Interviewer: The target is an ACT domain-containing protein from a Euryarchaeota archaeon: MSLLRGVVSLKQFEIFIKNRPGELARVAEALAANGINIVAIASERTRKPMIKIVTNDEQSTQSALSNGKFKFEEHELIVLELSDSPGELVKIARKLANRGLNVESIHILGRQDEYTRIGIVVDNIEKAKDALRL

The starting minibinder is: DDEEEEARKVAEEVAKLMEEAAKTKDPKKKAKIIKKIFDLVQDFADKYGNFFVVVSADGGGAVFIVN

Computed backbone of the complex, before any changes:
């Protein structure tokens, strides 16, 4: 199990979409105007509509969202490098679930050599780091 | 089964759009591409109630459905 190389300073932005016309377009325009690229995107069924993204420029993303007065949260990613992505990811999800941890999002951040880099957001990052021996 | 196949099709389209947006410098064109990405992801989430992850790095798309 090749779980444990590098905690990188990557963040997921969780953008809350207000129930009004054109809100998604306003977010897209803010990102585009600042030259920000989406590297990964996730969505989920929740009580409150939201979009979860990882971008290539965290500082610009924070500034663009703040300047546009969007409601958003930032979450640190646990970054894992897995040698056999499908089977290894299931094992990680089970290990976290057995400790009572919820995986709030999973991003595939890239592939290098025979490893796949995965970013996950969990409800308790310190407990998850302990569960995964990070 | 039908959900998984649709998820893969959406993920492939989103990954293609992410790559296109990264190559687009015109802010108005880029914003339209990003908006289309958001629409596809939101439409899928609204229909099936699950979430998935799409990555455009090196042109690859991957899908994870987490229950």
């Amino acid at each position: 199990m090749s779980l444990l190389r590098g905690v990188v300073s990557l963040k997921q932005f969780e953008i809350f979409i207000k129930n009004r016309p054109g809100e998604l377009a306003r977010v897209a325009e803010a990102l585009a105007a600042n030259g920000i690229n989406i590297v990964a995107i996730a969505s989920e069924r929740t009580r409150k509509p939201m979009i979860k993204i990882v971008t290539n420029d965290e500082q610009s993303t924070q500034s663009a969202l703040s300047n546009g007065k969007f409601k958003f949260e930032e979450h640190e990613l646990i970054v894992l490098e897995l040698s056999d992505s499908p089977g290894e990811l299931v094992k990680i999800a089970r290990k976290l679930a057995n400790r009572g941890l919820n995986v709030e999002s999973i991003h595939i951040l890239g592939r290098q050599d025979e490893y796949t880099r995965i970013g996950i957001v969990v409800d308790n990052i310190e407990k998850a780091k302990d569960a995964l021996r990070l | 089964d039908d959900e998984e196949e649709e998820a893969r099709k959406v993920a492939e389209e989103v990954a293609k759009l992410m790559e296109e947006a990264a190559k687009t410098k015109d802010p108005k064109k880029k914003a339209k591409i990003i908006k289309k990405i958001f629409d596809l992801v939101q439409d899928f989430a609204d229909k099936y109630g699950n979430f998935f992850v799409v990555v455009s790095a090196d042109g690859g798309g991957a899908v994870f459905i987490v229950n």

Designer: All structures here are modelled, and every effect on binding is a prediction drawn from them.

Interviewer: Would methionine in place of Val41, proline in place of Gly49 and leucine in place of Val53 improve the binder?

Designer: Probably, yes. On the binder's second helix, the longer Met41 keeps target Ile41 and Ser43 and adds Ala42. Leu53, on its first strand, gains backbone hydrogen bonding with target Ser43, while loop residue 49 still only grazes target Arg45. Fuller packing and strand pairing may both help. All three mutations enter the baseline.

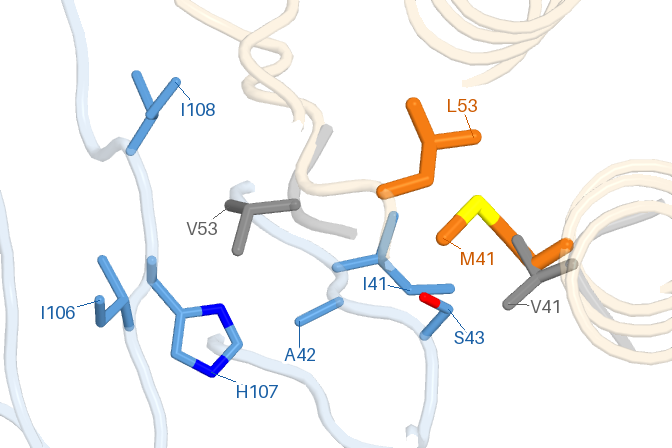
Methionine in place of Val41 and leucine in place of Val53 near target Ile41, Ala42 and Ser43, with old side chains gray, new ones orange and target residues blue. Dashes in these pictures mark polar contacts in a single prediction; a bond that most other predictions lack is treated as absent in the text.

Interviewer: Consider threonine in place of Phe52, glycine in place of Ser56 and leucine in place of Val63. Do they raise, lower or preserve binding?

Designer: They raise it, in the prediction. Strand positions 52 and 56 give up packing against target Arg45 and Ile108 respectively, while Leu63, on the second strand, keeps Ile108. Binder Val54 shifts from target Ala42 to Ile106 and His107, so the smaller residues may let the strand settle differently. All three are carried forward.

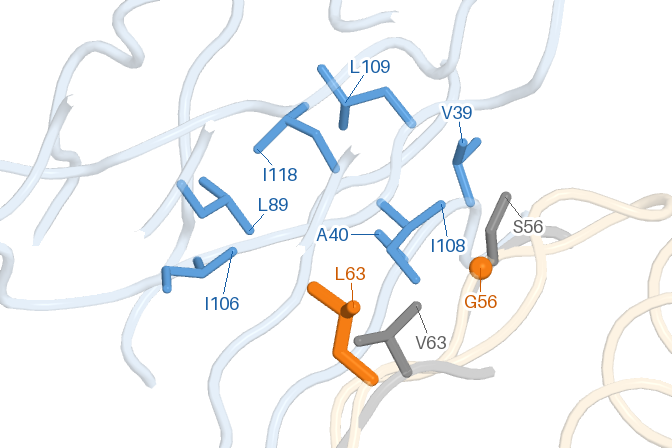
Glycine in place of Ser56 and leucine in place of Val63, with target Val39, Ala40 and Ile108.

Interviewer: Do alanine in place of Lys30, alanine in place of Val55 and arginine in place of Leu63 give better affinity than the baseline?

Designer: No, much poorer predicted affinity. Helical Ala30 cannot make the lysine's hydrogen bond to target Asn37, and Arg63 brings positive charge near target Arg111. Ala55 keeps its backbone bond to target Ile41, but binder Val54 leaves Ile106 and His107. Any of these could contribute.

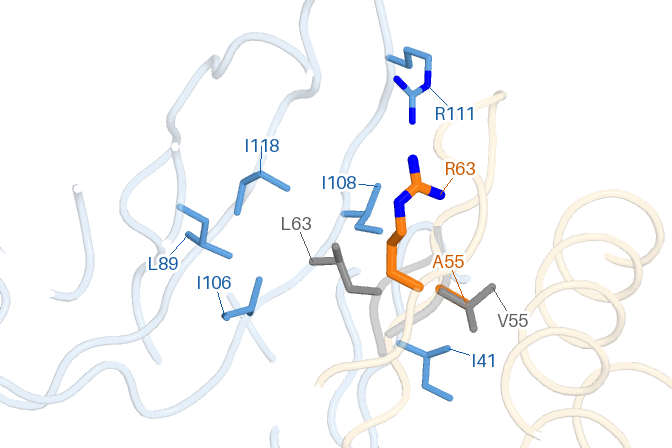
Alanine in place of Val55 and arginine in place of Leu63, with target Ile41, Ile108 and Arg111.

Interviewer: Does it bind better with phenylalanine in place of Met18, threonine in place of Ala31 and phenylalanine in place of Ala45?

Designer: No, it is predicted to bind worse. On the first helix, Phe18 loses target Val39 and Ala40, which flexible methionine reaches. Thr31 adds target Ala28, and Phe45 lies against Glu44 and Arg45, but binder Leu53 loses a hydrogen bond to Ser43. The added bulk may disturb the strand.

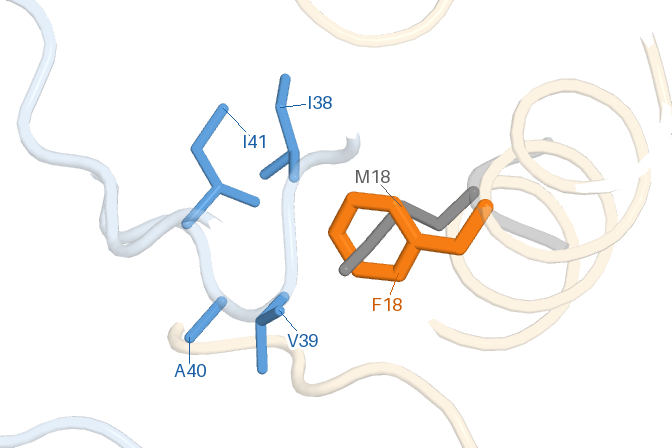
Phenylalanine in place of Met18, with target Ile38, Val39, Ala40 and Ile41.

Interviewer: What is your best estimate for methionine in place of Ile34, alanine in place of Val55 and lysine in place of Ala57?

Designer: They weaken binding, by this estimate. Met34, on the second helix, adds target Ile38, and positions 55 and 57 keep their backbone bonds. However, binder Val54 loses target Ile106 and His107, and Leu63 loses Ile108. Val54 shifts this way in both Ala55 variants, hinting that valine helps position the strand.

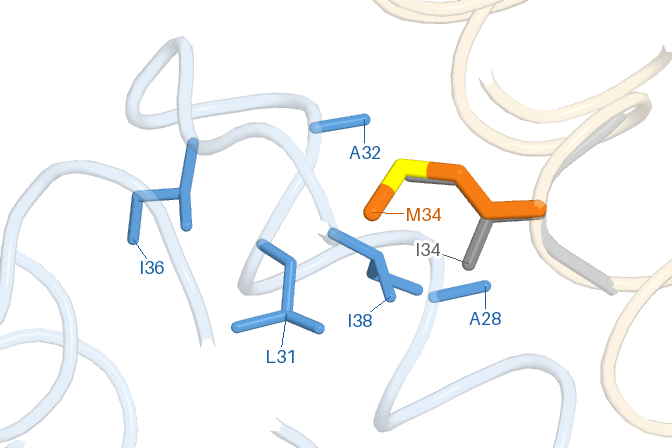
Methionine in place of Ile34, with target Ala28, Leu31, Ala32 and Ile38.

Interviewer: Would leucine in place of Ile34, threonine in place of Ala45 and aspartate in place of Gly61 improve the binder?

Designer: Probably not; it looks worse. Leu34 keeps target Ala28, Leu31 and Ala32 and adds Ile38, while Thr45 and loop residue Asp61 only brush the target. The contacts don't explain the decline.

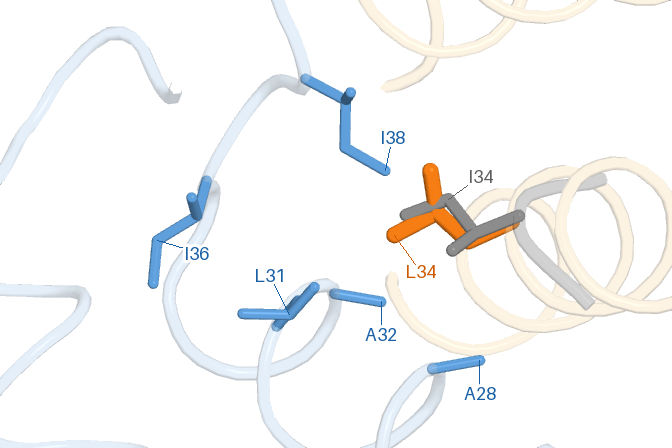
Leucine in place of Ile34, with target Ala28, Leu31, Ala32 and Ile38.

Interviewer: Consider leucine in place of Ile37, leucine in place of Asp46 and glutamine in place of Leu63. What happens to binding?

Designer: Predicted binding falls. The two new helical leucines offer the target little, and polar Gln63 lets go of target Ile108. Binder Ile34 also loses target Leu31, and Val54 loses Ile106. Thinner hydrophobic packing is a plausible cause.

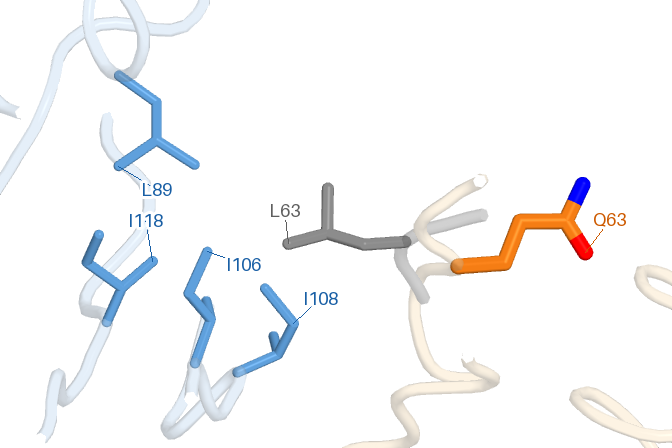
Glutamine in place of Leu63, with target Leu89, Ile106 and Ile108.

Interviewer: Do asparagine in place of Lys30, alanine in place of Val54 and aspartate in place of Gly56 improve affinity?

Designer: No, predicted affinity is poorer. The shorter Asn30 loses target Gly35 and the hydrogen bond to Asn37. Ala54 trades target Ile106, His107 and Ile108 for Ala42, and Asp56 sets a charge against hydrophobic Ile108 and Leu109. Their separate costs are unclear.

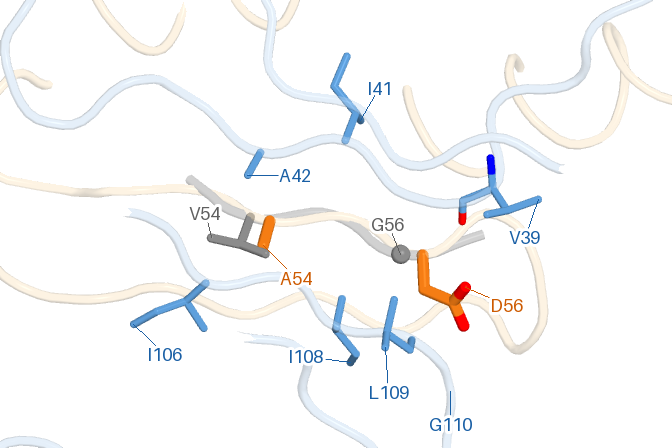
Alanine in place of Val54 and aspartate in place of Gly56, with target Ala42, Ile106, Ile108 and Leu109.

Interviewer: Does it bind better with alanine in place of Lys30, isoleucine in place of Val55 and glutamate in place of Gly60?

Designer: No, far worse in the model. Ile55 adds packing on target Ile41, and loop residue Glu60 forms a salt bridge with target Arg111, but Ala30 again lacks the bond to Asn37. That recurring loss points to the lysine, though replacing a flexible loop glycine could cost something too.

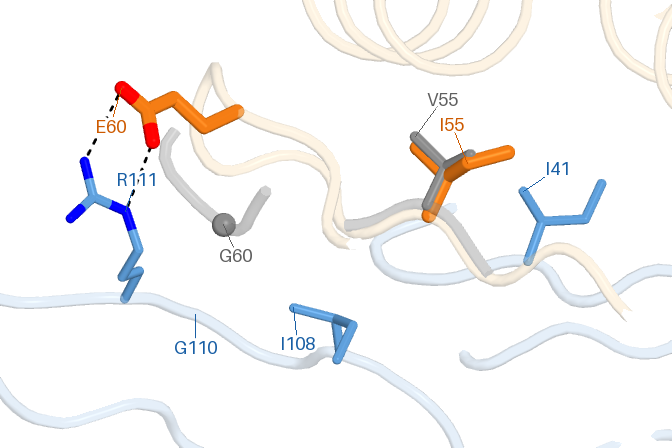
Isoleucine in place of Val55 and glutamate in place of Gly60, with target Ile41 and Arg111.

Interviewer: How would you judge glutamate in place of Phe38, asparagine in place of Met41 and glycine in place of Ala57?

Designer: They greatly weaken binding, by this estimate, and the binder can no longer be placed reliably. In the baseline, helical Phe38 nestles among target Leu24, Val27, Ala28, Leu31, Ile38, Ile41 and Ile51. Burying a charge there should be costly, and polar Asn41 and flexible Gly57 may add to the damage.

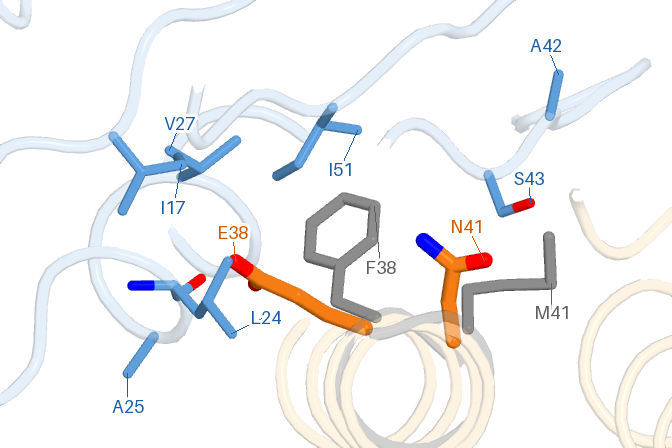
Glutamate in place of Phe38 and asparagine in place of Met41, overlaid on the baseline pose near target Leu24, Val27, Ser43 and Ile51.

Interviewer: Would glutamine in place of Ala22, tryptophan in place of Ile34 and tryptophan in place of Met41 improve the binder?

Designer: Probably not; it looks much worse. Gln22, on the first helix, packs against target Asn37, and Trp41 keeps methionine's partners. Trp34 loses target Leu31 while reaching Asn37 and Ile38, and binder Lys30 loses Gly35. The large rings may crowd the helix's seat.

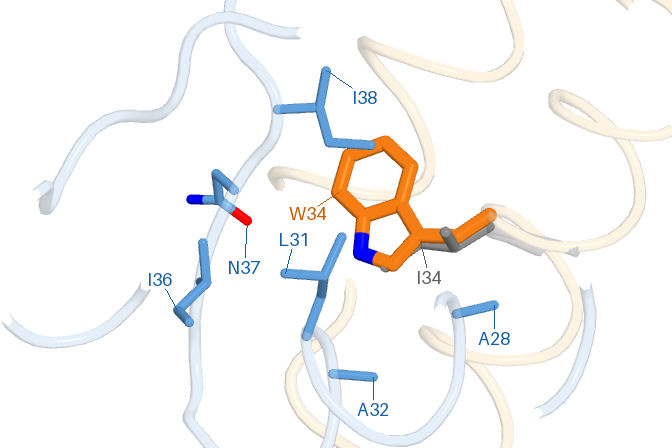
Tryptophan in place of Ile34, with target Ala28, Leu31, Asn37 and Ile38.

Interviewer: Consider glutamate in place of Lys30, proline in place of Leu53 and methionine in place of Gly61. Which way does binding go?

Designer: Sharply down, in the prediction. Glu30 loses target Gly35 and Asn37. Pro53 has no backbone amide hydrogen to donate, and the bonding to target Ser43 disappears. Met61 only skims target Ile108, which binder Leu63 releases. New contacts from binder Pro49 and Asp58 apparently cannot compensate.

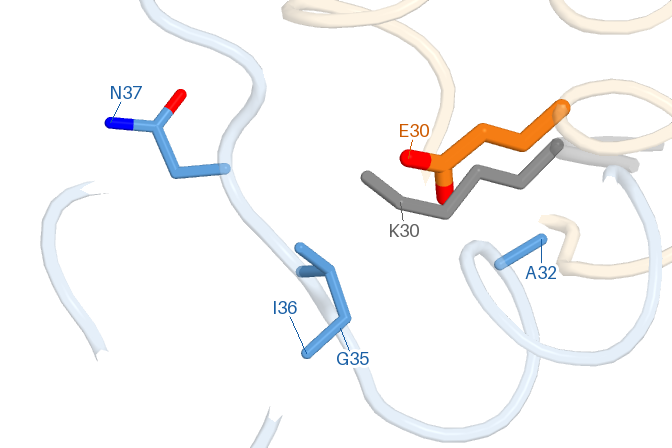
Glutamate in place of Lys30, with target Ala32, Gly35 and Asn37.

Interviewer: Do phenylalanine in place of Pro27, leucine in place of Ile34 and proline in place of Ala62 improve affinity?

Designer: No, modelled affinity is poorer. Helical Phe27 rests on target Ala32 and Ala33, and Leu34 again adds Ile38, but binder Lys30 loses Gly35. Pro62 loses a faint touch on target Ile108 and may distort the second strand. Every replacement of Ile34 so far accompanies a decline, suggesting its shape matters.

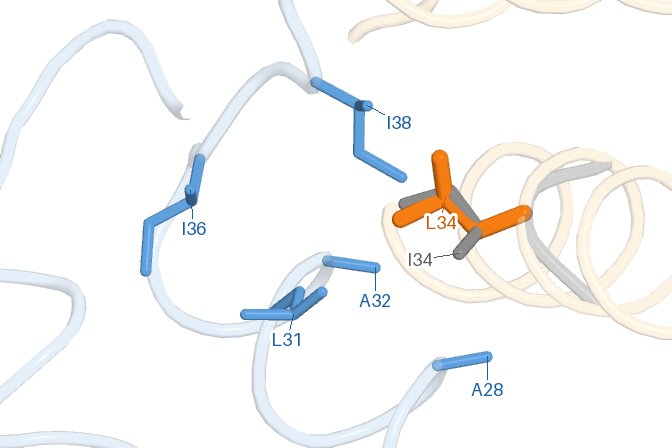
Leucine in place of Ile34, with target Ala28, Leu31, Ala32 and Ile38.

Interviewer: Does it bind better with valine in place of Ala22, threonine in place of Ala31 and arginine in place of Leu53?

Designer: No, predicted binding is far worse. Val22 and Thr31 add packing on target Asn37 and Ala28 respectively. But Arg53 loses its hold on target Ser43, and binder Val55 loses its backbone bond to Ile41. The strand pairing seems to be coming apart.

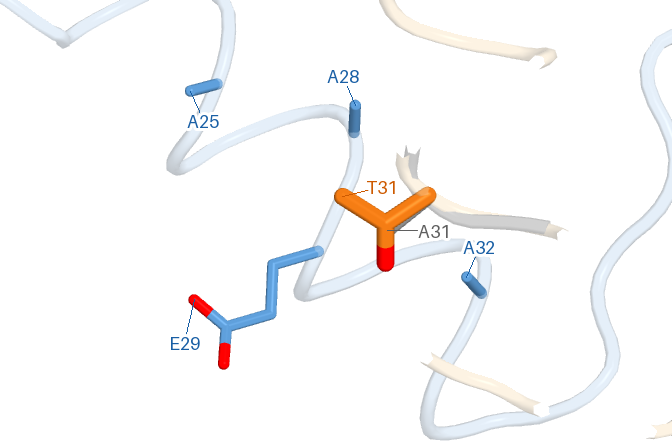
Threonine in place of Ala31, with target Ala28 and Glu29.

Interviewer: What is your estimate for leucine in place of Met18, isoleucine in place of Pro27 and alanine in place of Val54?

Designer: They preserve binding, by this estimate, and the baseline stays. Leu18 keeps only target Ile38, and Ala54 again retreats to Ala42, while Ile27 gains packing on Ala32 and Ala33. Either the gains offset the losses, or the contacts of binder Met18 and Val54 are dispensable.

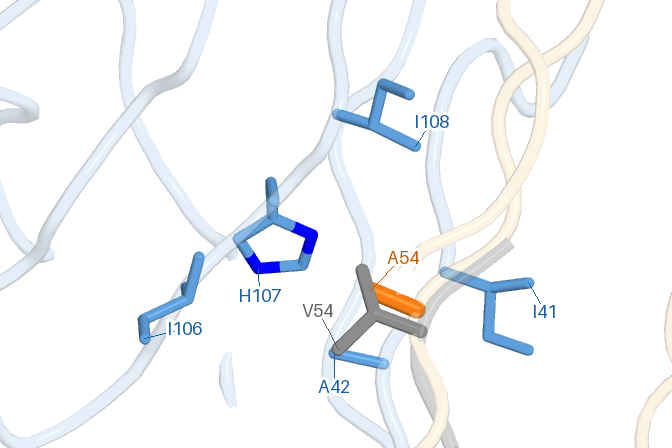
Alanine in place of Val54, with target Ala42, Ile106, His107 and Ile108.

Interviewer: Would tyrosine in place of Phe38, alanine in place of Pro49 and phenylalanine in place of Leu63 improve the binder?

Designer: Probably not; it looks worse. Tyr38 keeps target Leu24 and Ile51 and reaches Ile17, but loses Val27, Ala28, Leu31, Ile38 and Ile41. Its hydroxyl probably suits that greasy pocket poorly. Phe63 also loses target Ile108, while Ala49 changes little.

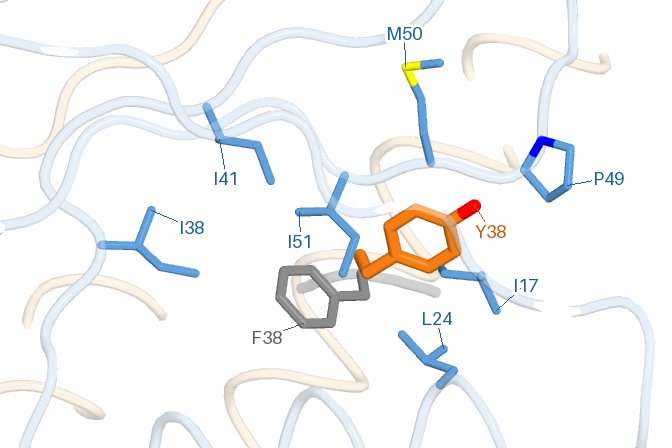
Tyrosine in place of Phe38, with target Ile17, Leu24, Ile41 and Ile51.

Interviewer: Consider proline in place of Ala22, valine in place of Ala31 and arginine in place of Leu63. How does binding respond?

Designer: It is predicted to stay about the same, so the baseline stands. Pro22 packs on target Asn37 and Val31 adds Ala28, though some neighboring helix contacts slip. Arg63 lies against target Ile108, this time without close approach to Arg111. Arginine can therefore be tolerated, which strengthens the suspicion on Ala30 and Ala55 in the third trial.

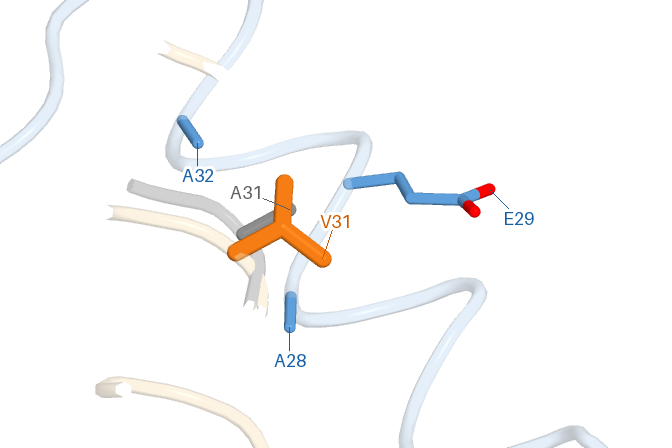
Valine in place of Ala31, with target Ala28, Glu29 and Ala32.

Interviewer: Do glutamine in place of Phe51, glutamate in place of Ala62 and alanine in place of Leu63 improve affinity?

Designer: No, predicted affinity is poorer. Strand residues Gln51 and Glu62 make only glancing contact. Ala63 appears too short to reach target Ile108, and binder Val54 slips from Ile106 and His107 to Ala42, so this hydrophobic patch is less well covered.

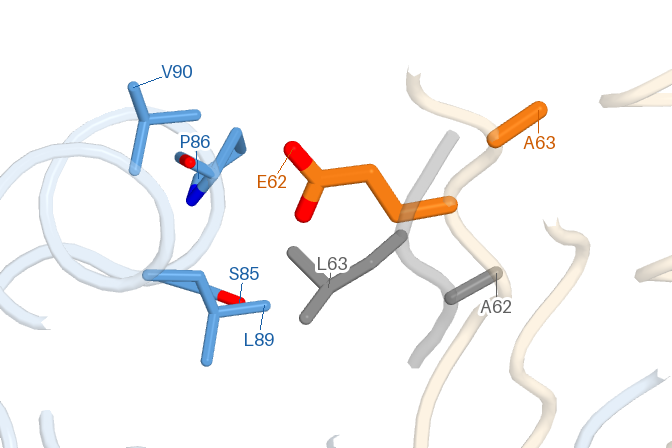
Glutamate in place of Ala62 and alanine in place of Leu63, with the old binder overlaid on the new pose near target Pro86, Leu89 and Val90.

Interviewer: Which design comes out best?

Designer: The one from the second trial, carrying Met41, Pro49, Thr52, Leu53, Gly56 and Leu63. It is predicted to bind far better than the start, with a confidently modelled interface. Its sequence is: DDEEEEARKVAEEVAKLMEEAAKTKDPKKKAKIIKKIFDLMQDFADKYPNFTLVVGADGGGALFIVN

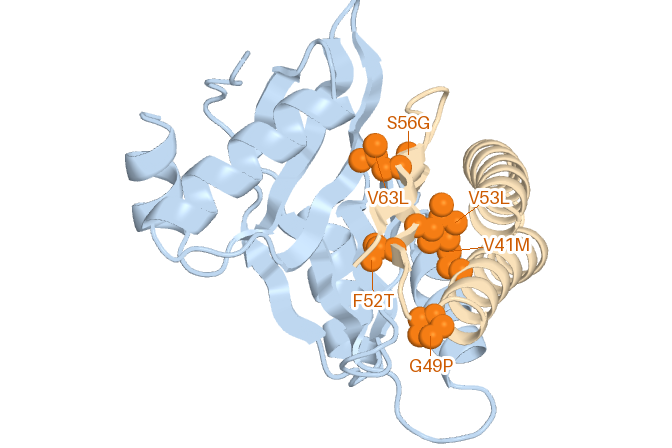
The final complex, target pale blue and binder pale orange, with side chains that differ from the start as orange spheres.

Interviewer: What does this target want from a binder?

Designer: The predictions favor a hydrophobic helix face beside a paired strand, though mutations come in groups, so individual preferences are inferences. On the binder's helix, they favor phenylalanine at 38 in the pocket around target Leu24 and Ile51, isoleucine at 34, methionine at 41, and lysine at 30 to hydrogen-bond with target Asn37.

Binder Leu53, Val55 and Ala57 should keep their backbone bonds to target Ser43, Ile41 and Val39. Position 63 does best with leucine against target Ile108, though arginine can serve. Met18 and Val54 add packing but look more negotiable.

The predictions discourage polar groups at 38, tryptophans at 34 and 41 together, proline or arginine at 53, and replacing Lys30. Extra contacts at the rim, even a salt bridge, do not appear to make up for losing these anchors.